Student: An arginine on a target helix pairs with two antibody aspartates at once. It belongs to a DUF4878 domain-containing protein from an Acidobacteriota bacterium, and the binder is an Fv, numbered sequentially along each chain.

Target: MLVMLALLAPAGDAAGPDLQSSTATESADQTAIRKVIGDYAKAIENKDLDLFKAVKPSLSADEERRARTAFASIQSQVVKITFLSIDVKEHQAVVKVTRRDTINGSIPGAFPQTFNMSKGRTGWVIDEIGR

Starting Fv: VH: DVQLQESGPSLVKPSQTLSLTCSVTGDSITSRNWSWIRKFPGNRLEYMGYVFKDGDTYYNPSLKSRISITRDTSKNQYYLDLNSVTTEDTATYYCANLPLDYWGQGTLVTVSA VL: DIVLTQSPATLSVTPGNSVSLSCRASQSVLYFLHWYQQKSHESPRLLIKFANQRQSGIPSRFSGSGSGTDFTLSINSVETEDFGMYFCQQTDEEPSTFGGGTKLEIK

In silico complex, binder last:
Amino acid sequence: MLVMLALLAPAGDAAGPDLQSSTATESADQTAIRKVIGDYAKAIENKDLDLFKAVKPSLSADEERRARTAFASIQSQVVKITFLSIDVKEHQAVVKVTRRDTINGSIPGAFPQTFNMSKGRTGWVIDEIGR
Amino acid sequence: DVQLQESGPSLVKPSQTLSLTCSVTGDSITSRNWSWIRKFPGNRLEYMGYVFKDGDTYYNPSLKSRISITRDTSKNQYYLDLNSVTTEDTATYYCANLPLDYWGQGTLVTVSA
Amino acid sequence: DIVLTQSPATLSVTPGNSVSLSCRASQSVLYFLHWYQQKSHESPRLLIKFANQRQSGIPSRFSGSGSGTDFTLSINSVETEDFGMYFCQQTDEEPSTFGGGTKLEIK
């Protein structure tokens, strides 16, 4: 349960059929989604709760508390995200990644994360994080 | 550097409130997060709750209607209040920082009529 | 709550021999598993954090391994000062929970 693992409580979605489009709009969406998940990683690395809330505005009080607890317990953290799939359908997205953390100079292991995302007026945000 | 010391009664009667003090030296109480842990007879440990440096608290759901953790920054102390105790609350109580690398010495509290 | 099951409950060892203590979680806690030592009449002492990271000041004969649900604390060449209780703790989910402990005693 690093703070981000505490946010993994809901089980992840099953992969659905994917209809890929090669339009510039879908490529722009993938770029924006990668940026948001990159900022999520930066929020963890920098212990930046404001950035965390910016990428996940639906962050609950319980999730925020777990983040603060994890930030207090770790001296340094590096988060490497490897994208497995980005499935965009209109204003929704399901992103599957492998996440590898280096905690206090040691790599404890890699684990999957699934991001459920939506696009609003101000851009893409993370709605839920699962396994 | 940081030192913690529990103080309070060693004997409390059922239905009363158990009140303990943790005195902190070596750092300001507002610079860290602080915890209460207890150890029952038979070596079972229970994480009771914690308070953040900004005053927000978390309480174990098993205790949340009975537990309160507060601070007095002018005395550099934080407190445990556990209401409506029964003999099942007999344990050694520890204060500690979060993430549990500094612990007080522990204080045994017996709940008995 | 996540249940941590430690085995064996008691482990008898002659000083100089090596031992392994087991902690098994009821669900994956990834790497958020920590080990503590508690000698008679003392407070717990953090030994290993995040499964395998030795706390400052802890002798190199202590090491941790595992991830997910199965974790091991290893003590290479047990010394007489090592006898006492050993507890694991998970911090993956709240409330944080502890195992029931393993008593390490002289054979």

Tutor: Every structure and outcome here is a prediction, not a measurement. We'll call binder residues heavy or light; the residues they contact are the target's.

Student: Heavy Asn33 grazes Ala72, heavy Leu98 rests on Thr69, and light Phe50 covers Ile74 and Ile103. Does heavy Asn33→Tyr/heavy Leu98→His/light Phe50→His weaken binding?

Tutor: Yes, predicted binding falls sharply, and no reliable pose emerges. Histidine may suit those nonpolar contacts poorly, but no single mutation can be blamed.

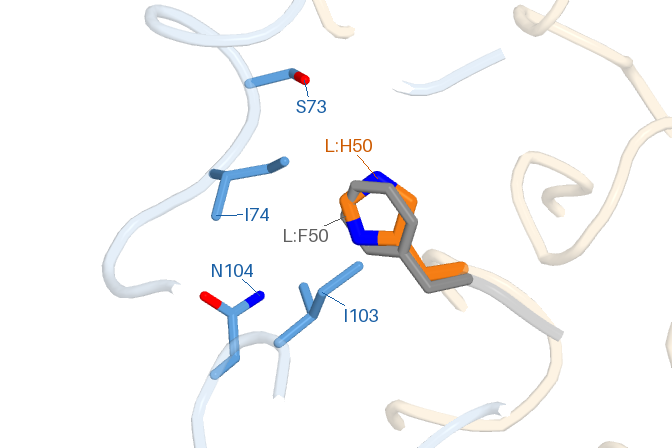
Light Phe50→His overlaid on the earlier pose near target Ile74 and Ile103, with the old side chain gray, the new orange and target residues blue. Here and below, any dashes link polar atoms that lie close in one sampled model; the discussion ignores those that don't recur across predictions.

Student: Heavy Phe52 spans Arg65, Arg68 and Thr69. With heavy Phe52→Leu, does the binder hold on differently?

Tutor: Not really, as modelled. Leucine keeps only Arg68, while heavy Tyr50 gains a hydrogen bond to Arg65. The ring seems dispensable.

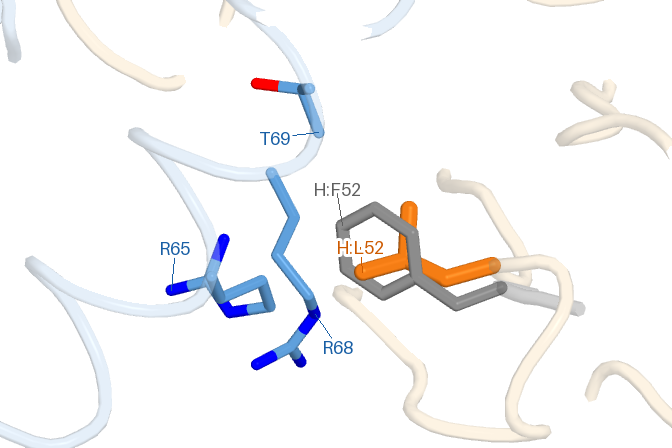
Heavy Phe52→Leu beside target Arg65, Arg68 and Thr69.

Student: Heavy Tyr50 and Tyr58 touch Arg65, the former also hydrogen-bonding to Thr69, and light Ser28 brushes Arg131. What would you expect from heavy Tyr50→Asp/heavy Tyr58→His/light Ser28→Asp?

Tutor: Expect weaker binding. The aspartates form salt bridges to Arg65 and Arg131, and histidine still meets Arg65, but Thr69 loses its hydrogen bond and its contact with heavy Leu98. Charge pairs may not repay those losses.

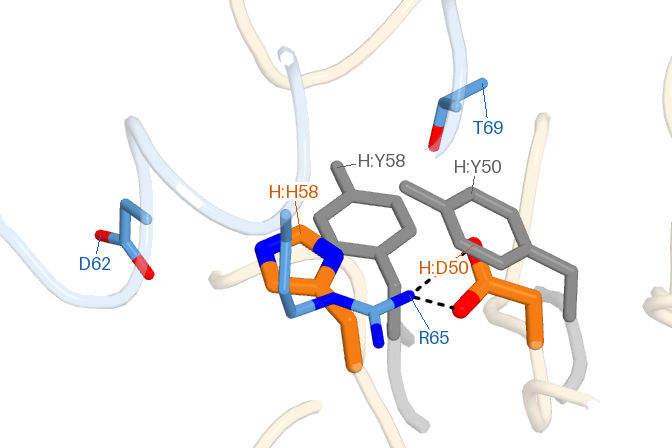
Heavy Tyr50→Asp/Tyr58→His near target Asp62, Arg65 and Thr69.

Student: Heavy Phe52 and Leu98 share Thr69, while light Asp92 bonds to Met1's backbone and pairs with Arg131. Good or bad for binding: heavy Phe52→Tyr/heavy Leu98→Thr/light Asp92→Trp?

Tutor: Very bad, by prediction, with no trustworthy pose to inspect. Trading a salt bridge for a bulky ring is one possible cause.

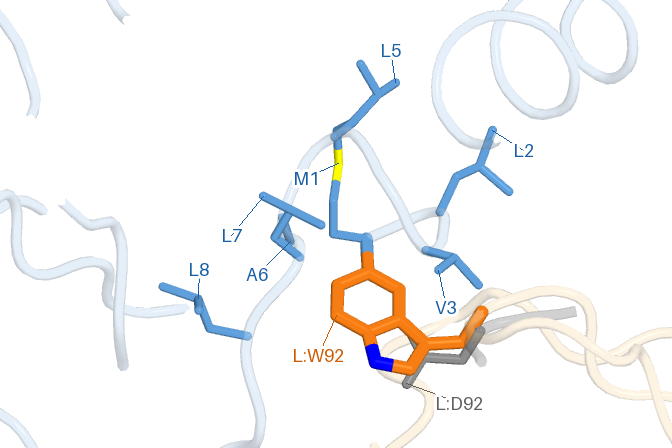
Light Asp92→Trp with target Met1, Leu2, Val3 and Leu5.

Student: Light Leu30 touches Phe111 and Arg131; light Tyr31 hydrogen-bonds to Asp101 and lies against Ile103 and Pro108. Is heavy Phe52→Leu/light Leu30→Val/light Tyr31→Phe predicted to bind more strongly?

Tutor: No, it appears comparable. Leucine meets Arg65 and Arg68, valine meets Leu7, and phenylalanine covers Ile103, Pro108 and Phe111, perhaps preserving enough nonpolar contact.

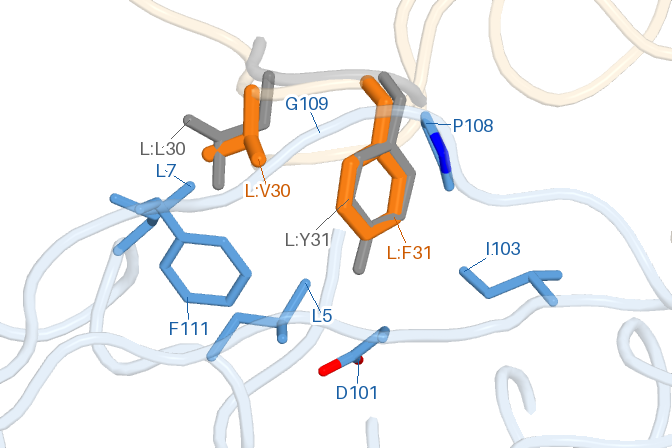
Light Leu30→Val/Tyr31→Phe near target Leu7, Ile103, Pro108 and Phe111.

Student: Heavy Pro99 sits against Ser73. Does heavy Pro99→Asn weaken binding?

Tutor: No, it strengthens predicted binding and replaces the start as the running best. Asparagine keeps Ser73 and hydrogen-bonds to Ala72's backbone. A small polar residue may suit this spot better than rigid proline.

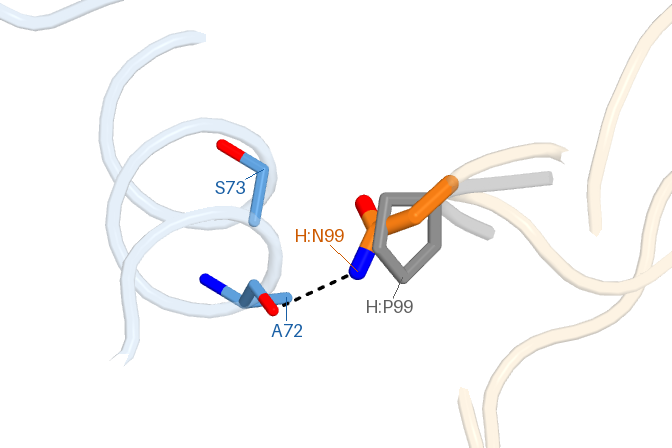
Heavy Pro99→Asn beside target Ala72 and Ser73.

Student: Light Glu94 pairs with Arg65 and touches Arg66. Does swapping in light Glu94→Met change the hold?

Tutor: Not really; the prediction is much as before. Methionine lies along both arginines, so packing may substitute for the salt bridge.

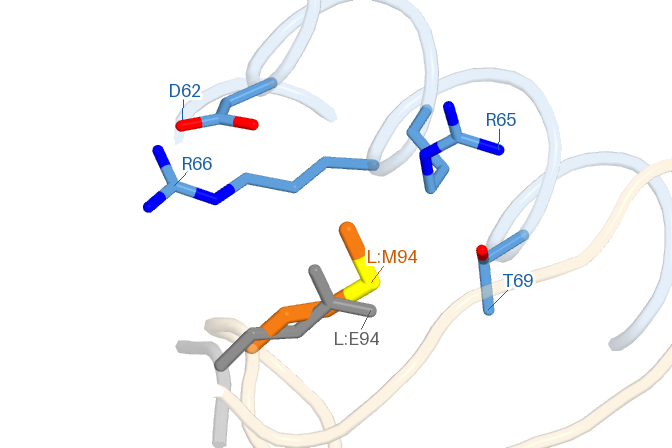
Light Glu94→Met beside target Arg65 and Arg66.

Student: Heavy Tyr50 now rests on Thr69, light Leu30 on Phe111, and light Phe32 on Met1. What about heavy Tyr50→His/light Leu30→Ser/light Phe32→Leu?

Tutor: Expect weaker binding. Histidine hardly reaches Thr69, serine finds no lasting partner, and leucine moves to Leu2 and Met4. Lost packing at Thr69 and Phe111 plausibly contributes.

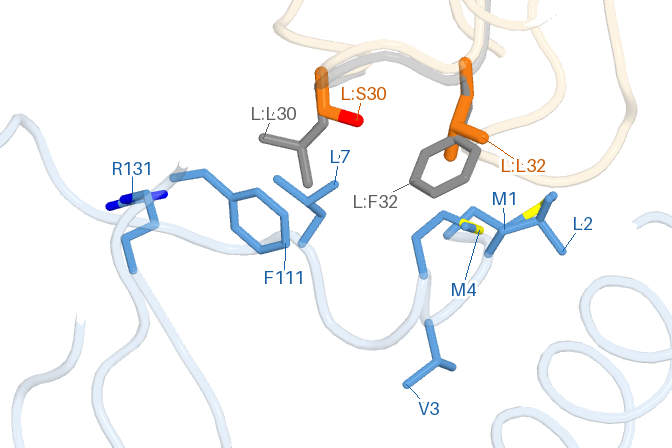
Light Leu30→Ser/Phe32→Leu near target Met1, Leu2, Met4 and Phe111.

Student: Heavy Asn99 bonds to Ala72's backbone; light Tyr31 bonds to Asp101 and covers Ile103, Pro108 and Phe111. Good or bad: heavy Asn99→Thr/light Tyr31→Gln?

Tutor: Neither, as computed. Threonine keeps Ser73, while glutamine only skims Pro108 and Gly109. New contacts, including light Phe32 with Ile103 and light Asn52 with Ser106, may compensate.

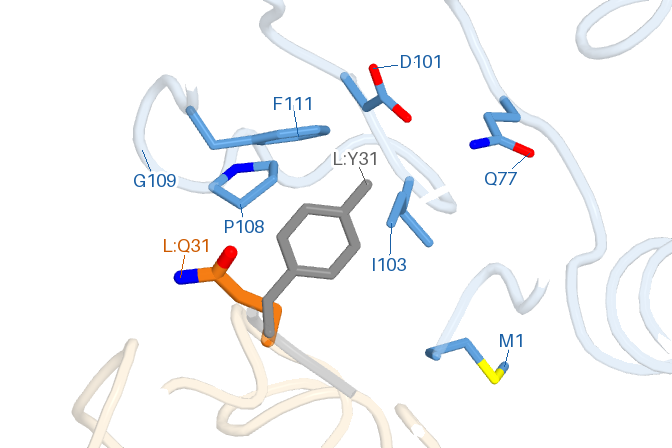
Light Tyr31→Gln near target Asp101, Ile103, Pro108 and Gly109.

Student: Light Ser28 now hydrogen-bonds to Arg131, and light Leu30 touches Phe111. Is light Ser28→Thr/Leu30→Ile predicted to bind more strongly?

Tutor: Yes, and both mutations join the running best. Threonine packs against Arg131, and isoleucine keeps Phe111. Branching near the backbone might steady the loop, though the contacts alone don't explain the gain.

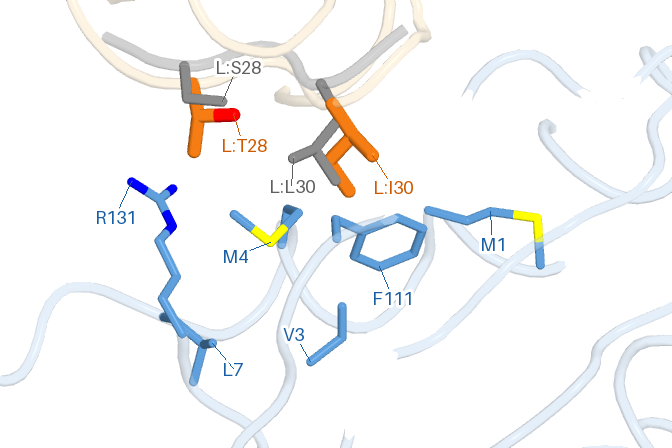
Light Ser28→Thr/Leu30→Ile near target Phe111 and Arg131.

Student: Heavy Asn33 still just grazes Ala72. Does heavy Asn33→Phe weaken binding?

Tutor: No, predicted binding looks unaffected. The ring reaches Arg68, Thr69 and Ala72, but heavy Phe52 leaves Thr69 and heavy Asn99 loses its Ala72 bond, possibly cancelling the benefit.

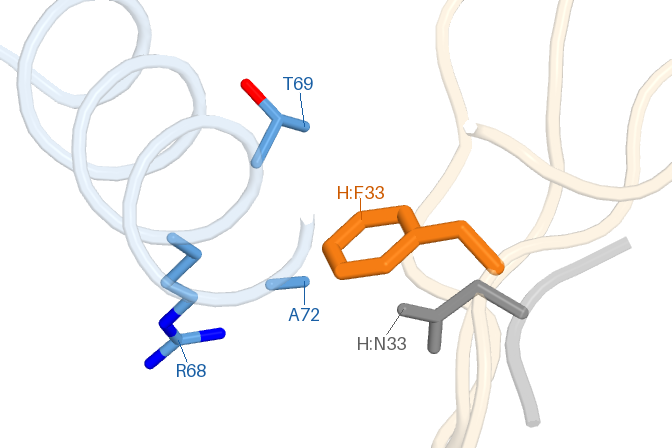
Heavy Asn33→Phe beside target Arg68, Thr69 and Ala72.

Student: Heavy Asp54 pairs with Arg68, light Ile30 touches Phe111, and light Phe32 now lacks a steady partner. Does heavy Asp54→Met/light Ile30→Arg/light Phe32→Pro hold on differently?

Tutor: Yes, its modelled hold weakens. The salt bridge disappears, proline scarcely meets Met4, and arginine touches Ala6 and Phe111 but sits near Arg131. Lost attraction and added repulsion may both hurt.

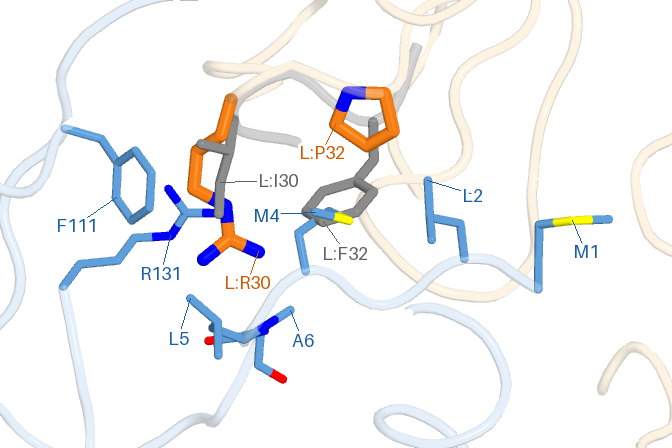
Light Ile30→Arg/Phe32→Pro near target Met4, Ala6, Phe111 and Arg131.

Student: Heavy Phe52 spans Arg65, Arg68 and Thr69, while light Tyr31 and Phe50 share Ile103. What would you expect from heavy Phe52→Asn/light Tyr31→Arg/light Phe50→Met?

Tutor: Expect much weaker binding. There is no dependable pose, but removing three rings and putting charge beside a nonpolar patch could be responsible.

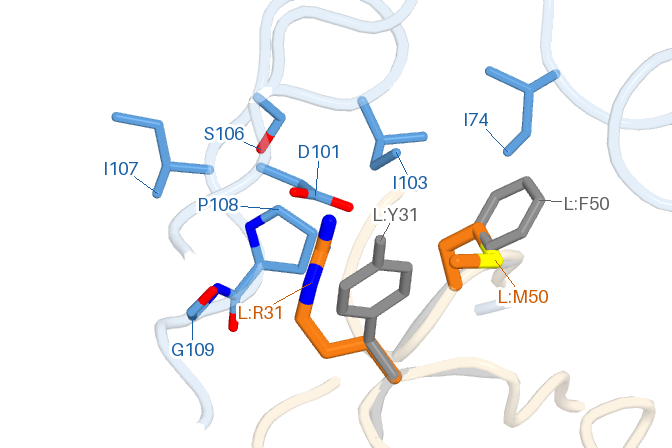
Light Tyr31→Arg/Phe50→Met overlaid on the earlier pose near target Ile74, Asp101 and Ile103.

Student: Light Tyr31 still hydrogen-bonds to Asp101. Good or bad: light Tyr31→Phe alone?

Tutor: Neither, by prediction. The ring keeps its packing against Asp101, Ile103, Pro108 and Phe111, suggesting the hydroxyl adds little.

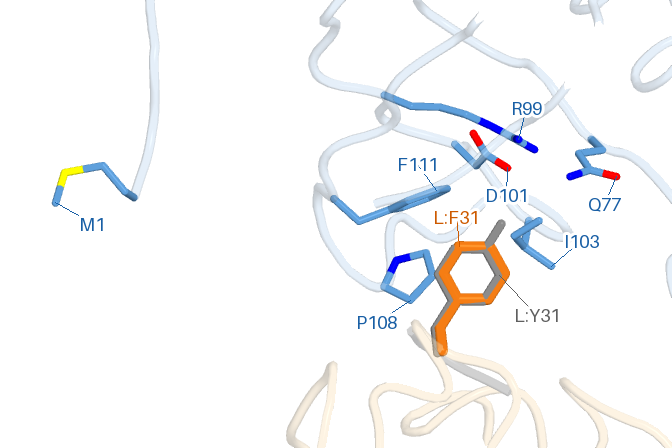
Light Tyr31→Phe among target Asp101, Ile103, Pro108 and Phe111.

Student: Light Tyr31 covers that patch, light Gln27 brushes Arg131, and light Gln53 bonds to Asn104 and Ile103's backbone. Is light Gln27→Ile/Tyr31→Ile/Gln53→Met predicted to bind more strongly?

Tutor: No, far more weakly, and the pose shifts. Light Ile27 has no stable contact, light Ile31 keeps only Ile103, and light Met53 merely touches Asn104. Losing the ring was tolerated earlier, so losing light Gln53's bonds as well may matter.

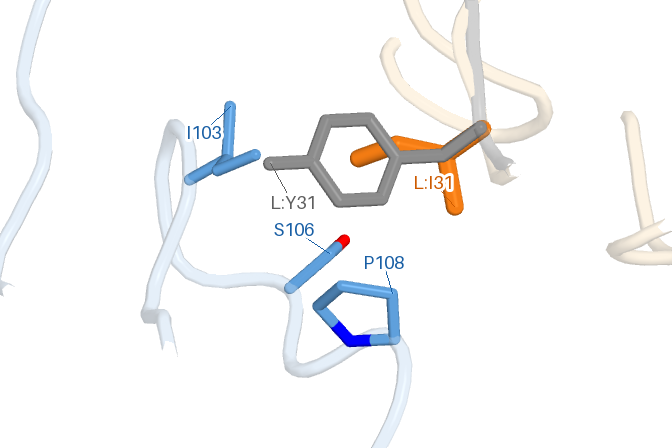
Light Tyr31→Ile near target Ile103, Ser106 and Pro108, with the old binder overlaid on the new pose.

Student: Heavy Asn33 grazes Ala72, heavy Phe52 spans Arg65, Arg68 and Thr69, and light Phe32 has no steady contact. Does heavy Asn33→Phe/heavy Phe52→Met/light Phe32→Leu weaken binding?

Tutor: No, predicted binding strengthens, making this variant the running best. Phenylalanine covers Arg68, Thr69 and Ala72, methionine keeps both arginines, and leucine finds Val3. Since heavy Asn33→Phe alone was neutral, flexible methionine may accommodate the ring, or leucine may help independently.

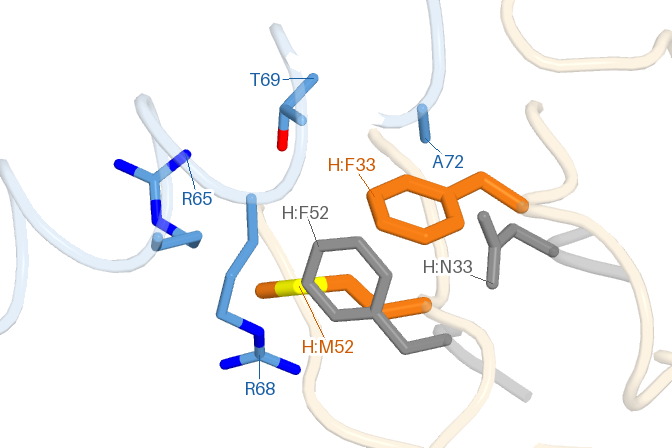
Heavy Asn33→Phe/Phe52→Met beside target Arg65, Arg68, Thr69 and Ala72.

Student: Which design is best overall?

Tutor: That one, predicted to be far better than the start. It carries heavy Asn33→Phe/Phe52→Met/Pro99→Asn and light Ser28→Thr/Leu30→Ile/Phe32→Leu.

Final Fv: VH: DVQLQESGPSLVKPSQTLSLTCSVTGDSITSRFWSWIRKFPGNRLEYMGYVMKDGDTYYNPSLKSRISITRDTSKNQYYLDLNSVTTEDTATYYCANLNLDYWGQGTLVTVSA VL: DIVLTQSPATLSVTPGNSVSLSCRASQTVIYLLHWYQQKSHESPRLLIKFANQRQSGIPSRFSGSGSGTDFTLSINSVETEDFGMYFCQQTDEEPSTFGGGTKLEIK

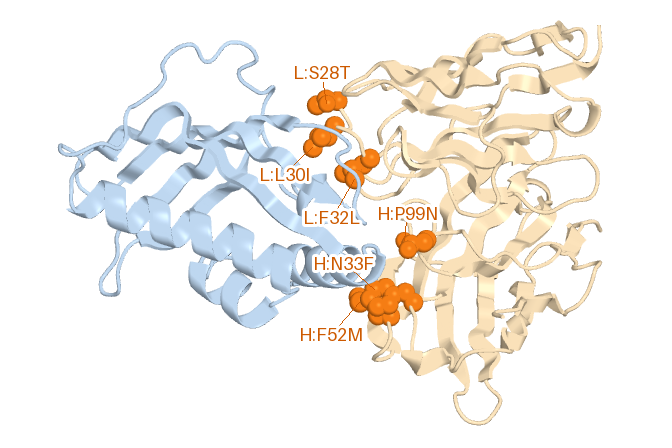
The final complex, target pale blue and binder pale orange, with side chains that differ from the start as orange spheres.

Student: What does this target want from a binder?

Tutor: The predictions favor covering the helix from Arg65 to Ser73 with aromatic and nonpolar side chains: heavy Phe33, Tyr50, Met52, Tyr58 and Leu98. Polar heavy Asn99 adds a backbone bond, now to Ser73. Acids meet the arginines: heavy Asp54 and Asp56 at Arg68, light Asp92 at Arg131, and light Glu94 at Arg65 and Arg66, where methionine also serves.

Across Ile74, Ile103, Pro108 and Phe111, they favor hydrophobic contact from light Ile30, Phe50 and either Tyr31 or Phe31. Light Gln53 bonds to the backbone alongside, while light Thr28 meets Arg131 and light Leu32 meets Val3.

They disfavor trading packing for small polar groups, placing positive charge near Arg131, and removing several anchors together. Those warnings come from combined mutations, so individual blame remains uncertain.